Designing a minibinder for a Methanobacterium cofactor biosynthesis protein

The target is a dinitrogenase iron-molybdenum cofactor biosynthesis protein from Methanobacterium, or possibly one domain of it. Its site lies mainly on helices and mixes nonpolar and polar side chains.

Target sequence: MTTICIPTLQNQGLSSEISMHFGKSPFFTFLKMENNEIKNVETVESRGRHTGGAITPAEIILNHNADVLVCGNLGSKAVNMLKNSGLKVYSGASGTVKEAVEKYLAGELSTADDNSCTEKH

Starting binder, a helical protein of 87 residues: SELKRAIEEAAKFVERTKLISEEDAREARELLKKLRKASEKSKKQARIAMLYFSAFVQFVAPLLEGDKEFRRLWKKLKRAFKEWLAQ

In silico complex, binder last:
Amino acid sequence: MTTICIPTLQNQGLSSEISMHFGKSPFFTFLKMENNEIKNVETVESRGRHTGGAITPAEIILNHNADVLVCGNLGSKAVNMLKNSGLKVYSGASGTVKEAVEKYLAGELSTADDNSCTEKH
Amino acid sequence: SELKRAIEEAAKFVERTKLISEEDAREARELLKKLRKASEKSKKQARIAMLYFSAFVQFVAPLLEGDKEFRRLWKKLKRAFKEWLAQ
Repeated sequence: MTTICIPTLQNQGLSSEISMHFGKSPFFTFLKMENNEIKNVETVESRGRHTGGAITPAEIILNHNADVLVCGNLGSKAVNMLKNSGLKVYSGASGTVKEAVEKYLAGELSTADDNSCTEKH
Repeated sequence: SELKRAIEEAAKFVERTKLISEEDAREARELLKKLRKASEKSKKQARIAMLYFSAFVQFVAPLLEGDKEFRRLWKKLKRAFKEWLAQ
């Protein structure tokens, strides 16, 4: 069983839109996967704390035993921090949770780049 | 433990140093406090401890690596953390 986390704008399960702002995401949706099938969907509200940035979201994600993060965009330092804590990070997702999961399962999402992605342009 | 002592030594350095802003020092102390707490509970918190250690690596250590006293502390902390993970 694999637990996938996706930052989301709503608490609407598979129809929720992906939050493109990882550190300010209002919700995190967790999908428990078995044999490429969704077995459970749980959404957690991110309560904004005084600490900004990626630490508080990362605490939420790890405390819910996520193995995989599927997200839009992340900075290289945040990617390195998350990968070093044992998460597999996939970036470039957009649209709904359903669409992101379909792309993830099809192998169409890239692993989040390392520090070298800072050269992009 | 060796890790607890290394964390405390680093926290004392961060508390007294003038090499970084007060805001950066507060964040560094908070990370070290969280790292210590996570490492004291058990290896069930290993991923959370890795998170806090990685945050220190990515956001704090680069600000202080020019300082000789910090480099000595940092070497000890890295070694102690690696050994703690291996237990």

All structures here are computed, so every effect on binding is a prediction, not a measurement. Each mutant is made from and compared with the incumbent, the best design so far. Residues are the binder's unless marked as the target's.

Problem 1. R47 touches target L62 and hydrogen-bonds to the backbone of target A66 and S85. L51 lies against target A58, E59, L62 and M81, Y52 hydrogen-bonds to target E59, and Q58 meets target N80. What do R47A, L51F, Y52F and Q58E do?

Solution. They are predicted to impair binding greatly, leaving no reliable pose. Losing the hydrogen-bonding groups of R47 and Y52 may contribute.

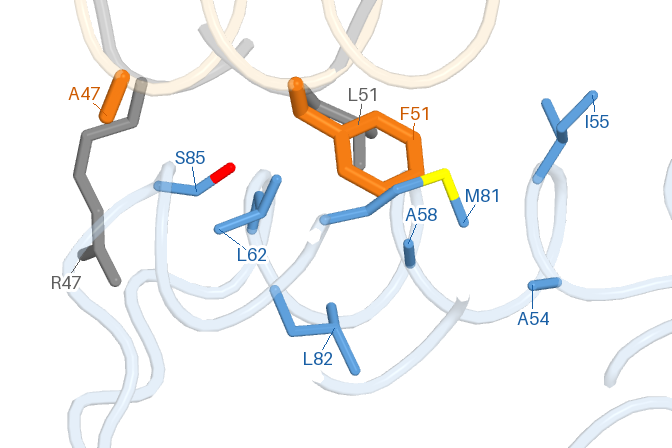
L51F and R47A near target A58, L62 and M81, with old side chains gray, new ones orange and target residues blue. Throughout, dashed lines are the polar contacts of just the one model drawn; the text follows the consensus of the predictions, so the two can differ.

Problem 2. K34 forms a salt bridge with target E59, I48 touches target L62, and E30 has no lasting contact. How do E30H, K34L and I48F fare?

Solution. The set is computed to be favorable, giving a new incumbent. F48 spans target E59, L62 and N63, L34 only grazes target E59, and H30 stays unengaged. L51 gains target S85, and S54 hydrogen-bonds to target N84. The ring's broader packing may outweigh the lost salt bridge, though no edit is isolated.

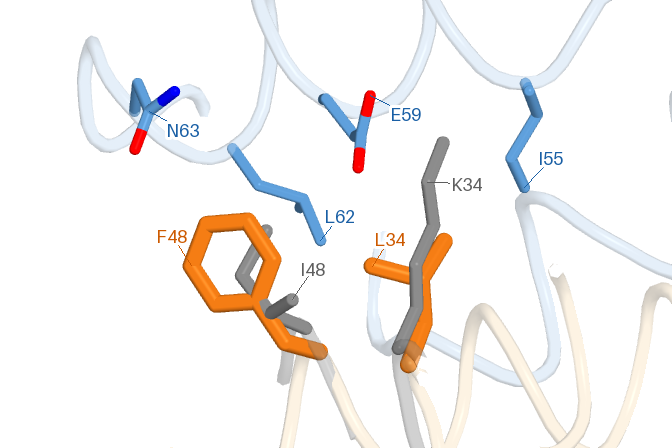
I48F and K34L beside target E59, L62 and N63.

Problem 3. R47 holds the target backbone, L51 sits among target I55, A58, L62, M81 and S85, and F59 touches target K77. What follows from R47A, L51I and F59M?

Solution. By the model, this mutant is far less likely to bind, and its placement is uncertain. Alanine cannot replace arginine's hydrogen bonds, and isoleucine's branching may fit poorly.

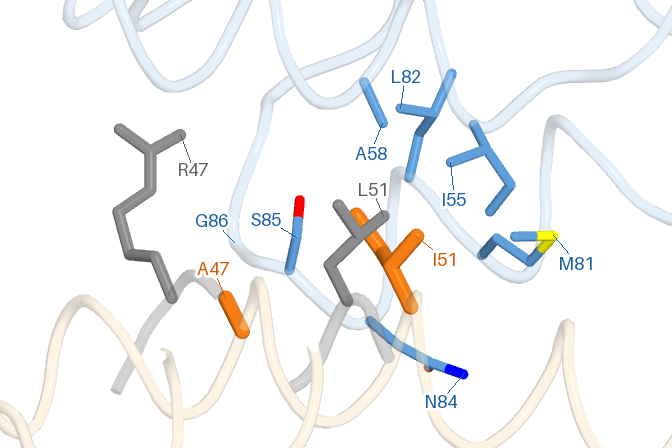
L51I and R47A near target A58, M81 and S85.

Problem 4. F48 covers target L62, L51 occupies the nonpolar patch, and S54 hydrogen-bonds to target N80 and N84. What about F48Y, L51H and S54I?

Solution. The computed effect is strongly unfavorable, without a dependable pose. Histidine probably brings polarity into the patch, while isoleucine removes serine's hydroxyl.

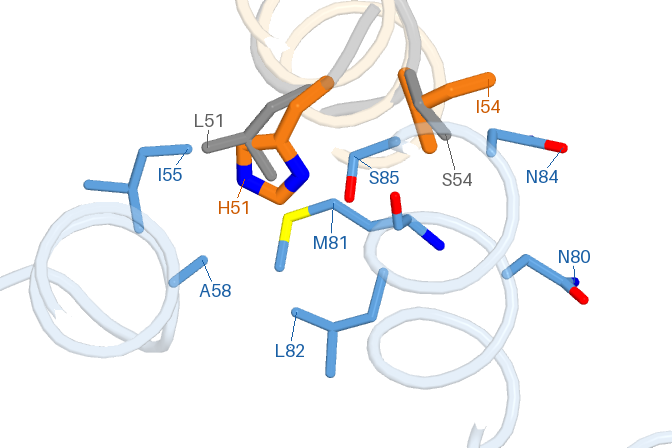
L51H and S54I, overlaid on the incumbent's pose, near target N80, M81 and N84.

Problem 5. F48 and L51 share target L62, while Y52 contacts target I55 and E59. Do F48N, L51Y and Y52N help or hurt?

Solution. They are predicted to impair binding severely, and no clear pose emerges. The asparagines give up aromatic surface, and tyrosine may be too large for leucine's place.

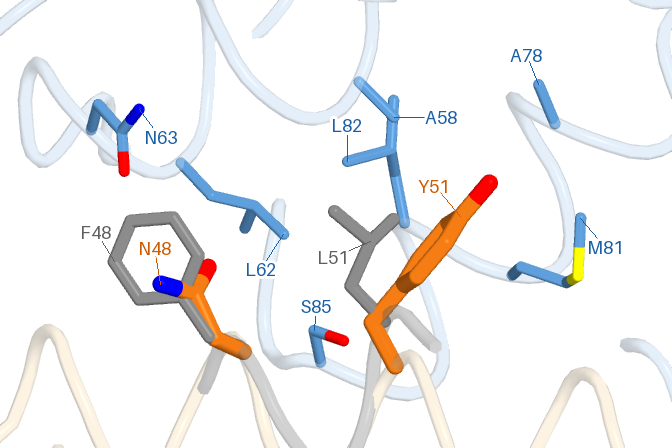
L51Y and F48N near target L62, N63 and M81.

Problem 6. R47 bonds to target A66 and S85, L51 touches target M81, and Y52 bonds to target E59. What happens with R47V, L51R and Y52H?

Solution. The mutant is much less likely to bind, by the model, and sits differently. V47 has no stable contact, R51 touches target S85, and H52 meets target A58, M81 and L82 while hydrogen-bonding to target S85. The cost of burying arginine may drive the shift.

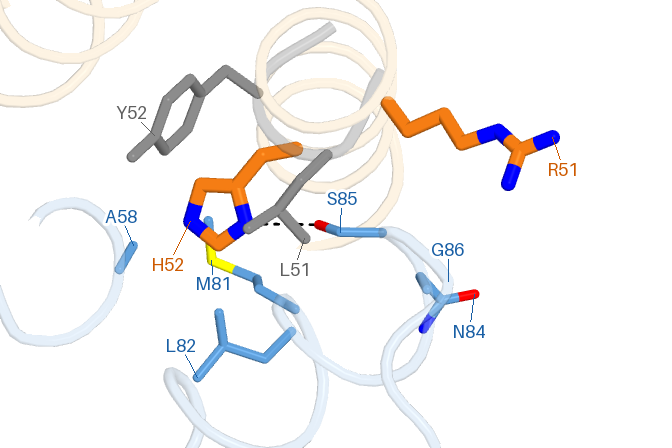
L51R and Y52H near target M81 and S85, with the incumbent overlaid on the mutant's pose.

Problem 7. M50 rests on target N84 and S85, while G66, D67 and E69 have no lasting contacts. How do M50R, G66K, D67S and E69R fare?

Solution. They are predicted to improve binding and are carried forward. Of the four, only R50 contacts the target, at N84. S54 gains a hydrogen bond to target N80, Q58 gains one to the backbone of target K77, and A55 reaches target I55. Packing is lost between L51 and target S85, S54 and target M81, and Q58 and target N80. Arginine may suit this polar edge, though the other charge changes could also matter.

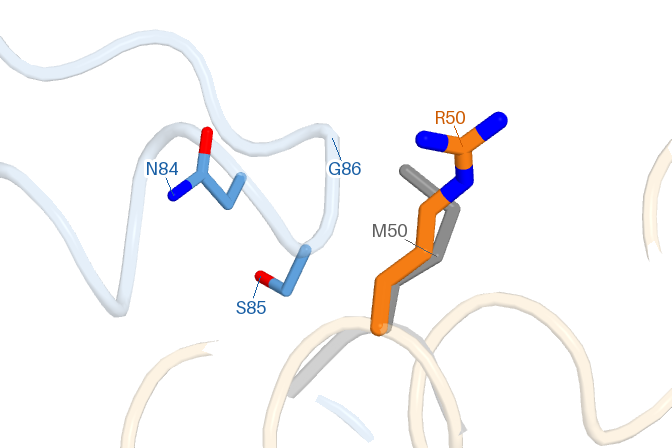
M50R beside target N84, S85 and G86.

Problem 8. F48 and Y52 meet target E59, A55 touches target I55 and M81, and Q58 bonds to target K77. What do F48Y, Y52D, A55Q and Q58F do?

Solution. They are computed to be highly unfavorable, with no settled pose. Aspartate may repel target E59, and glutamine may crowd alanine's space.

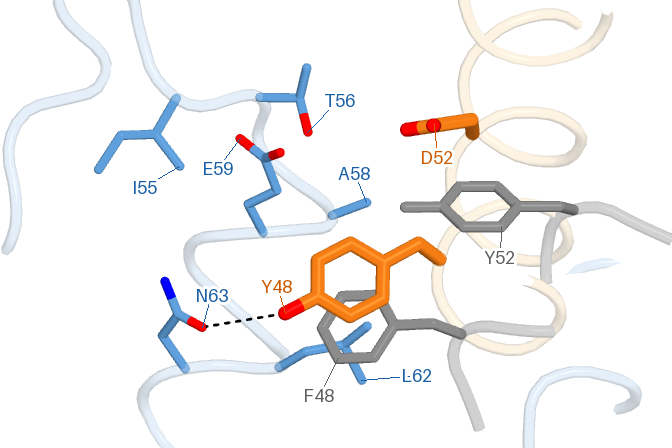
F48Y and Y52D near target I55, E59 and L62.

Problem 9. F48 and L51 contact target L62, Y52 bonds to target E59, and Q58 to target K77. What follows from F48Y, L51I, Y52R and Q58E?

Solution. Binding is far less likely, by the model, and the pose is unresolved. The new charges could complement target E59 and K77, but apparently cannot make up for the altered packing and hydrogen bonds.

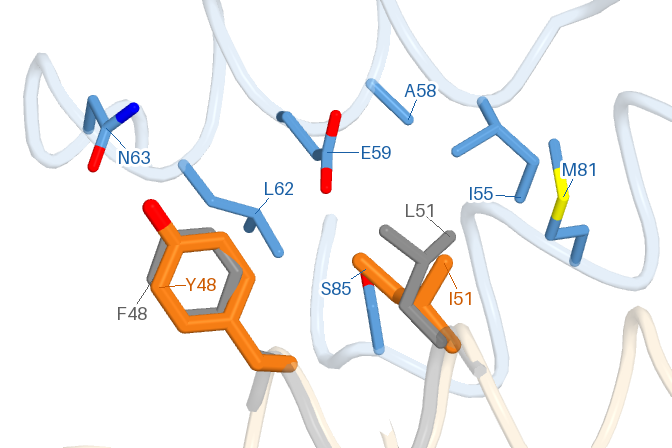
L51I and F48Y, overlaid on the incumbent's pose, near target E59, L62 and M81.

Problem 10. R47 bonds to the target backbone, R50 touches target N84, Y52 bonds to target E59, and S54 to target N80 and N84. What about R47N, R50K, Y52G and S54M?

Solution. These edits are predicted to impair binding sharply, and give no trustworthy pose. Several hydrogen bonds probably disappear, and glycine may weaken the helix.

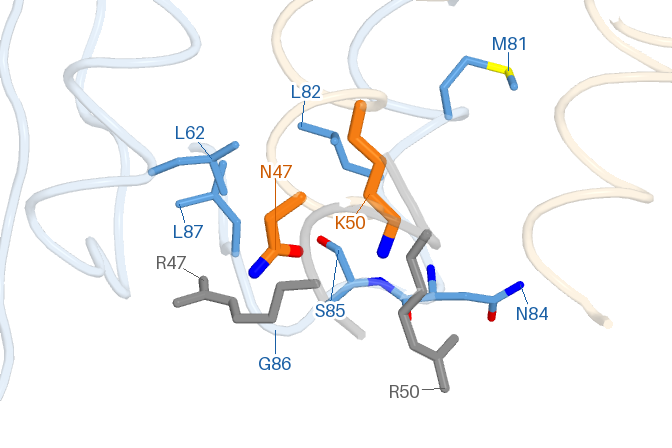
R47N and R50K near target L62, N84 and S85.

Problem 11. L31 and L51 touch target I55, R50 meets target N84, and Q58 bonds to target K77. How do L31M, R50E, L51F and Q58L fare?

Solution. The combination is computed to be very unfavorable, with uncertain placement. Phenylalanine may overfill the patch, and L58 lacks glutamine's hydrogen-bonding amide.

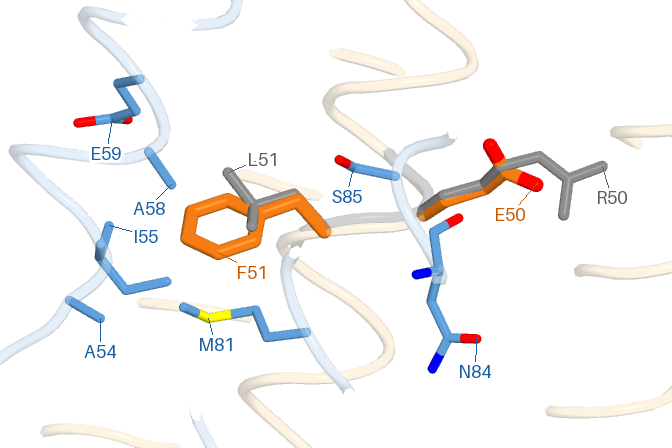
L51F and R50E, overlaid on the incumbent's pose, near target I55, M81 and N84.

Problem 12. R47 and F48 lie against target L62, and R50 and S54 against target N84. What happens with R47L, F48N, R50L and S54E?

Solution. By the model, the mutant is much less likely to bind and has no definite pose. Losing both R47's hydrogen bonds and F48's ring is a plausible cause.

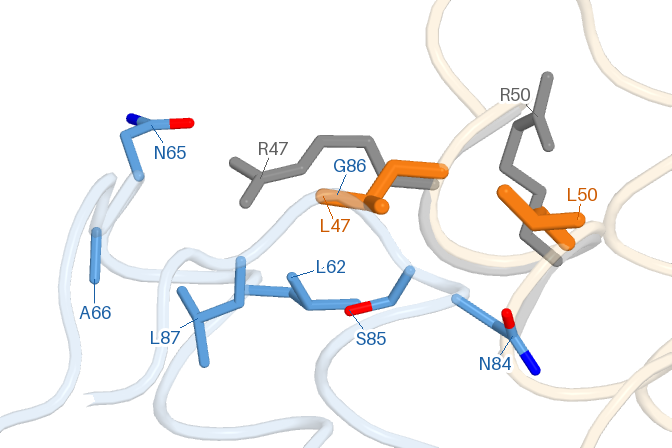
R47L and R50L, overlaid on the incumbent's pose, near target L62, A66 and N84.

Problem 13. R47, F48 and L51 all touch target L62, and R50 touches target N84. Do R47L, F48I, R50K and L51Q help or hurt?

Solution. They are predicted to impair binding greatly. No reliable pose forms, perhaps because so much packing around target L62 changes at once.

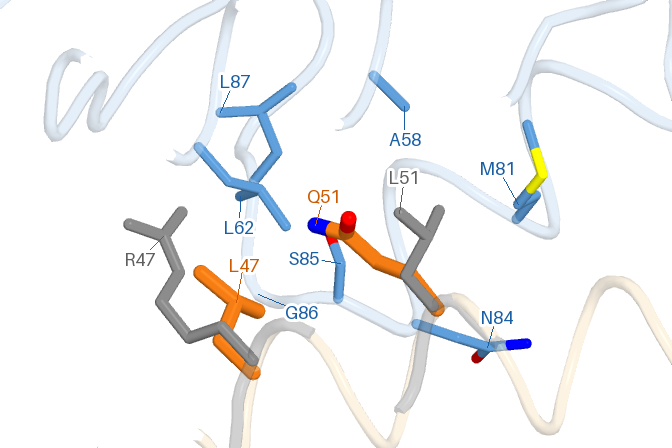
L51Q and R47L, overlaid on the incumbent's pose, near target L62, M81 and S85.

Problem 14. L31 contacts target I55, while R50 and S54 contact target N84. What do L31K, R50D and S54E do?

Solution. Their computed effect is strongly unfavorable, leaving the pose undetermined. Lysine probably suits nonpolar target I55 poorly, and glutamate cannot donate serine's hydrogen bonds.

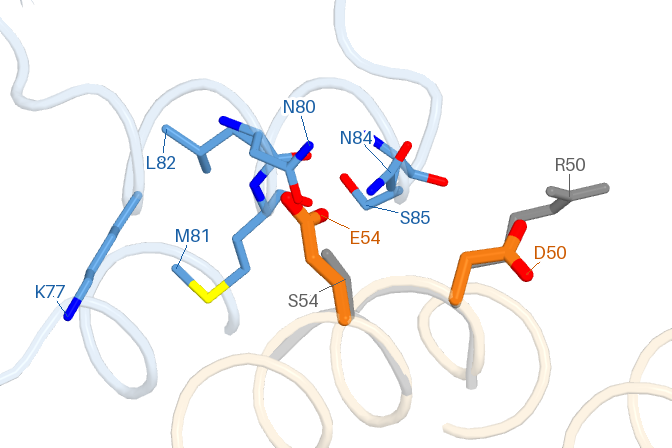
S54E and R50D, overlaid on the incumbent's pose, near target N80, M81 and N84.

Problem 15. R47 and F48 share target L62, and R50 and S54 share target N84. What follows from R47I, F48K, R50N and S54I?

Solution. This mutant is far less likely to bind, by the model, and adopts another pose. I47 touches target S85 and G86, K48 meets target L62, N50 hydrogen-bonds to target M81 and S85, and I54 reaches target F22, A78 and L82. These contacts seem to be poor substitutes for the original ones.

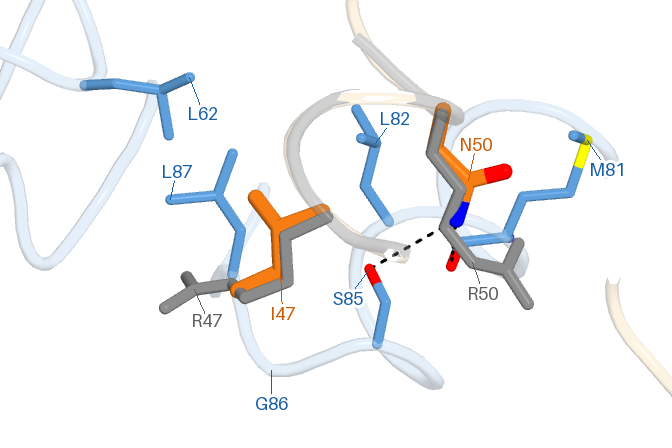
R47I and R50N near target M81, S85 and G86, with the incumbent overlaid on the mutant's pose.

Problem 16. In the incumbent, E23, F59, F81 and E83 make no lasting target contact. How do E23K, F59E, F81H and E83R fare?

Solution. They are computed to be favorable, and the mutant becomes the incumbent. None of the new residues engages the target steadily, although R50 gains packing and a backbone hydrogen bond at target S85. The contacts do not explain how these edits help.

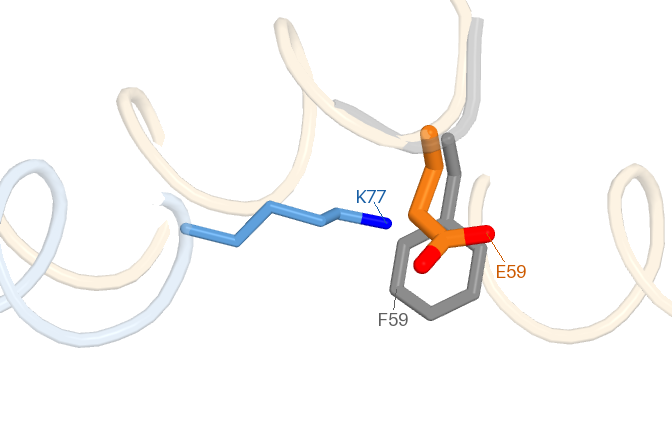
The binder's F59E near target K77.

Problem 17. L31 and L51 touch target I55, R47 bonds to the target backbone, and Y52 to target E59. What about L31F, R47T, L51K and Y52N?

Solution. They are predicted to impair binding severely, with no convincing pose. Lysine probably puts charge in the nonpolar patch, while T47 and N52 may be too short to reach the old partners.

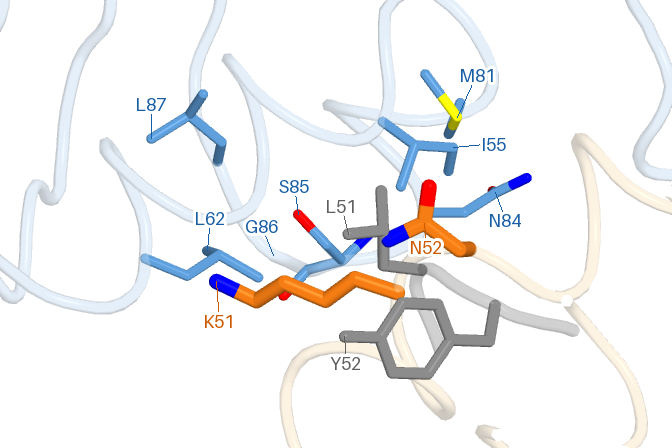
L51K and Y52N, overlaid on the incumbent's pose, near target I55, L62 and M81.

The best design is mutant 16, which also carries the edits of mutants 2 and 7. By the model, it is far more likely to bind than the start, and its interface is confidently predicted.

Final sequence: SELKRAIEEAAKFVERTKLISEKDAREARHLLKLLRKASEKSKKQARFARLYFSAFVQEVAPLLEKSKRFRRLWKKLKRAHKRWLAQ

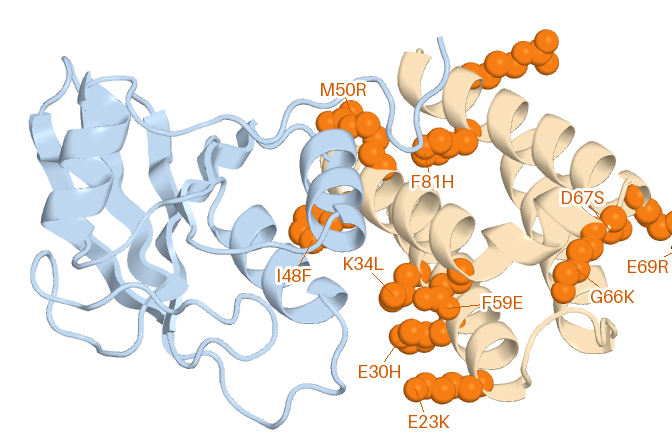
The final complex, with the target pale blue, the binder pale orange and side chains that differ from the start as orange spheres.

The predictions favor an interface carried by the binder's third helix. At its nonpolar center, L51 meets target I55, A58, L62 and M81, supported by small A55, aromatic F48 and, from the second helix, L31. Around it, they favor hydrogen-bond donors: long arginines at 47 and 50 for the backbone of target A66, N84 and S85, tyrosine at 52 for target E59, small serine at 54 for target N84, and glutamine at 58 for the backbone of target K77.

They disfavor combinations that put bulk, polarity or different branching at 51, replace R47 or Y52, or enlarge S54. Because every mutant changes several residues, each of these preferences remains an inference.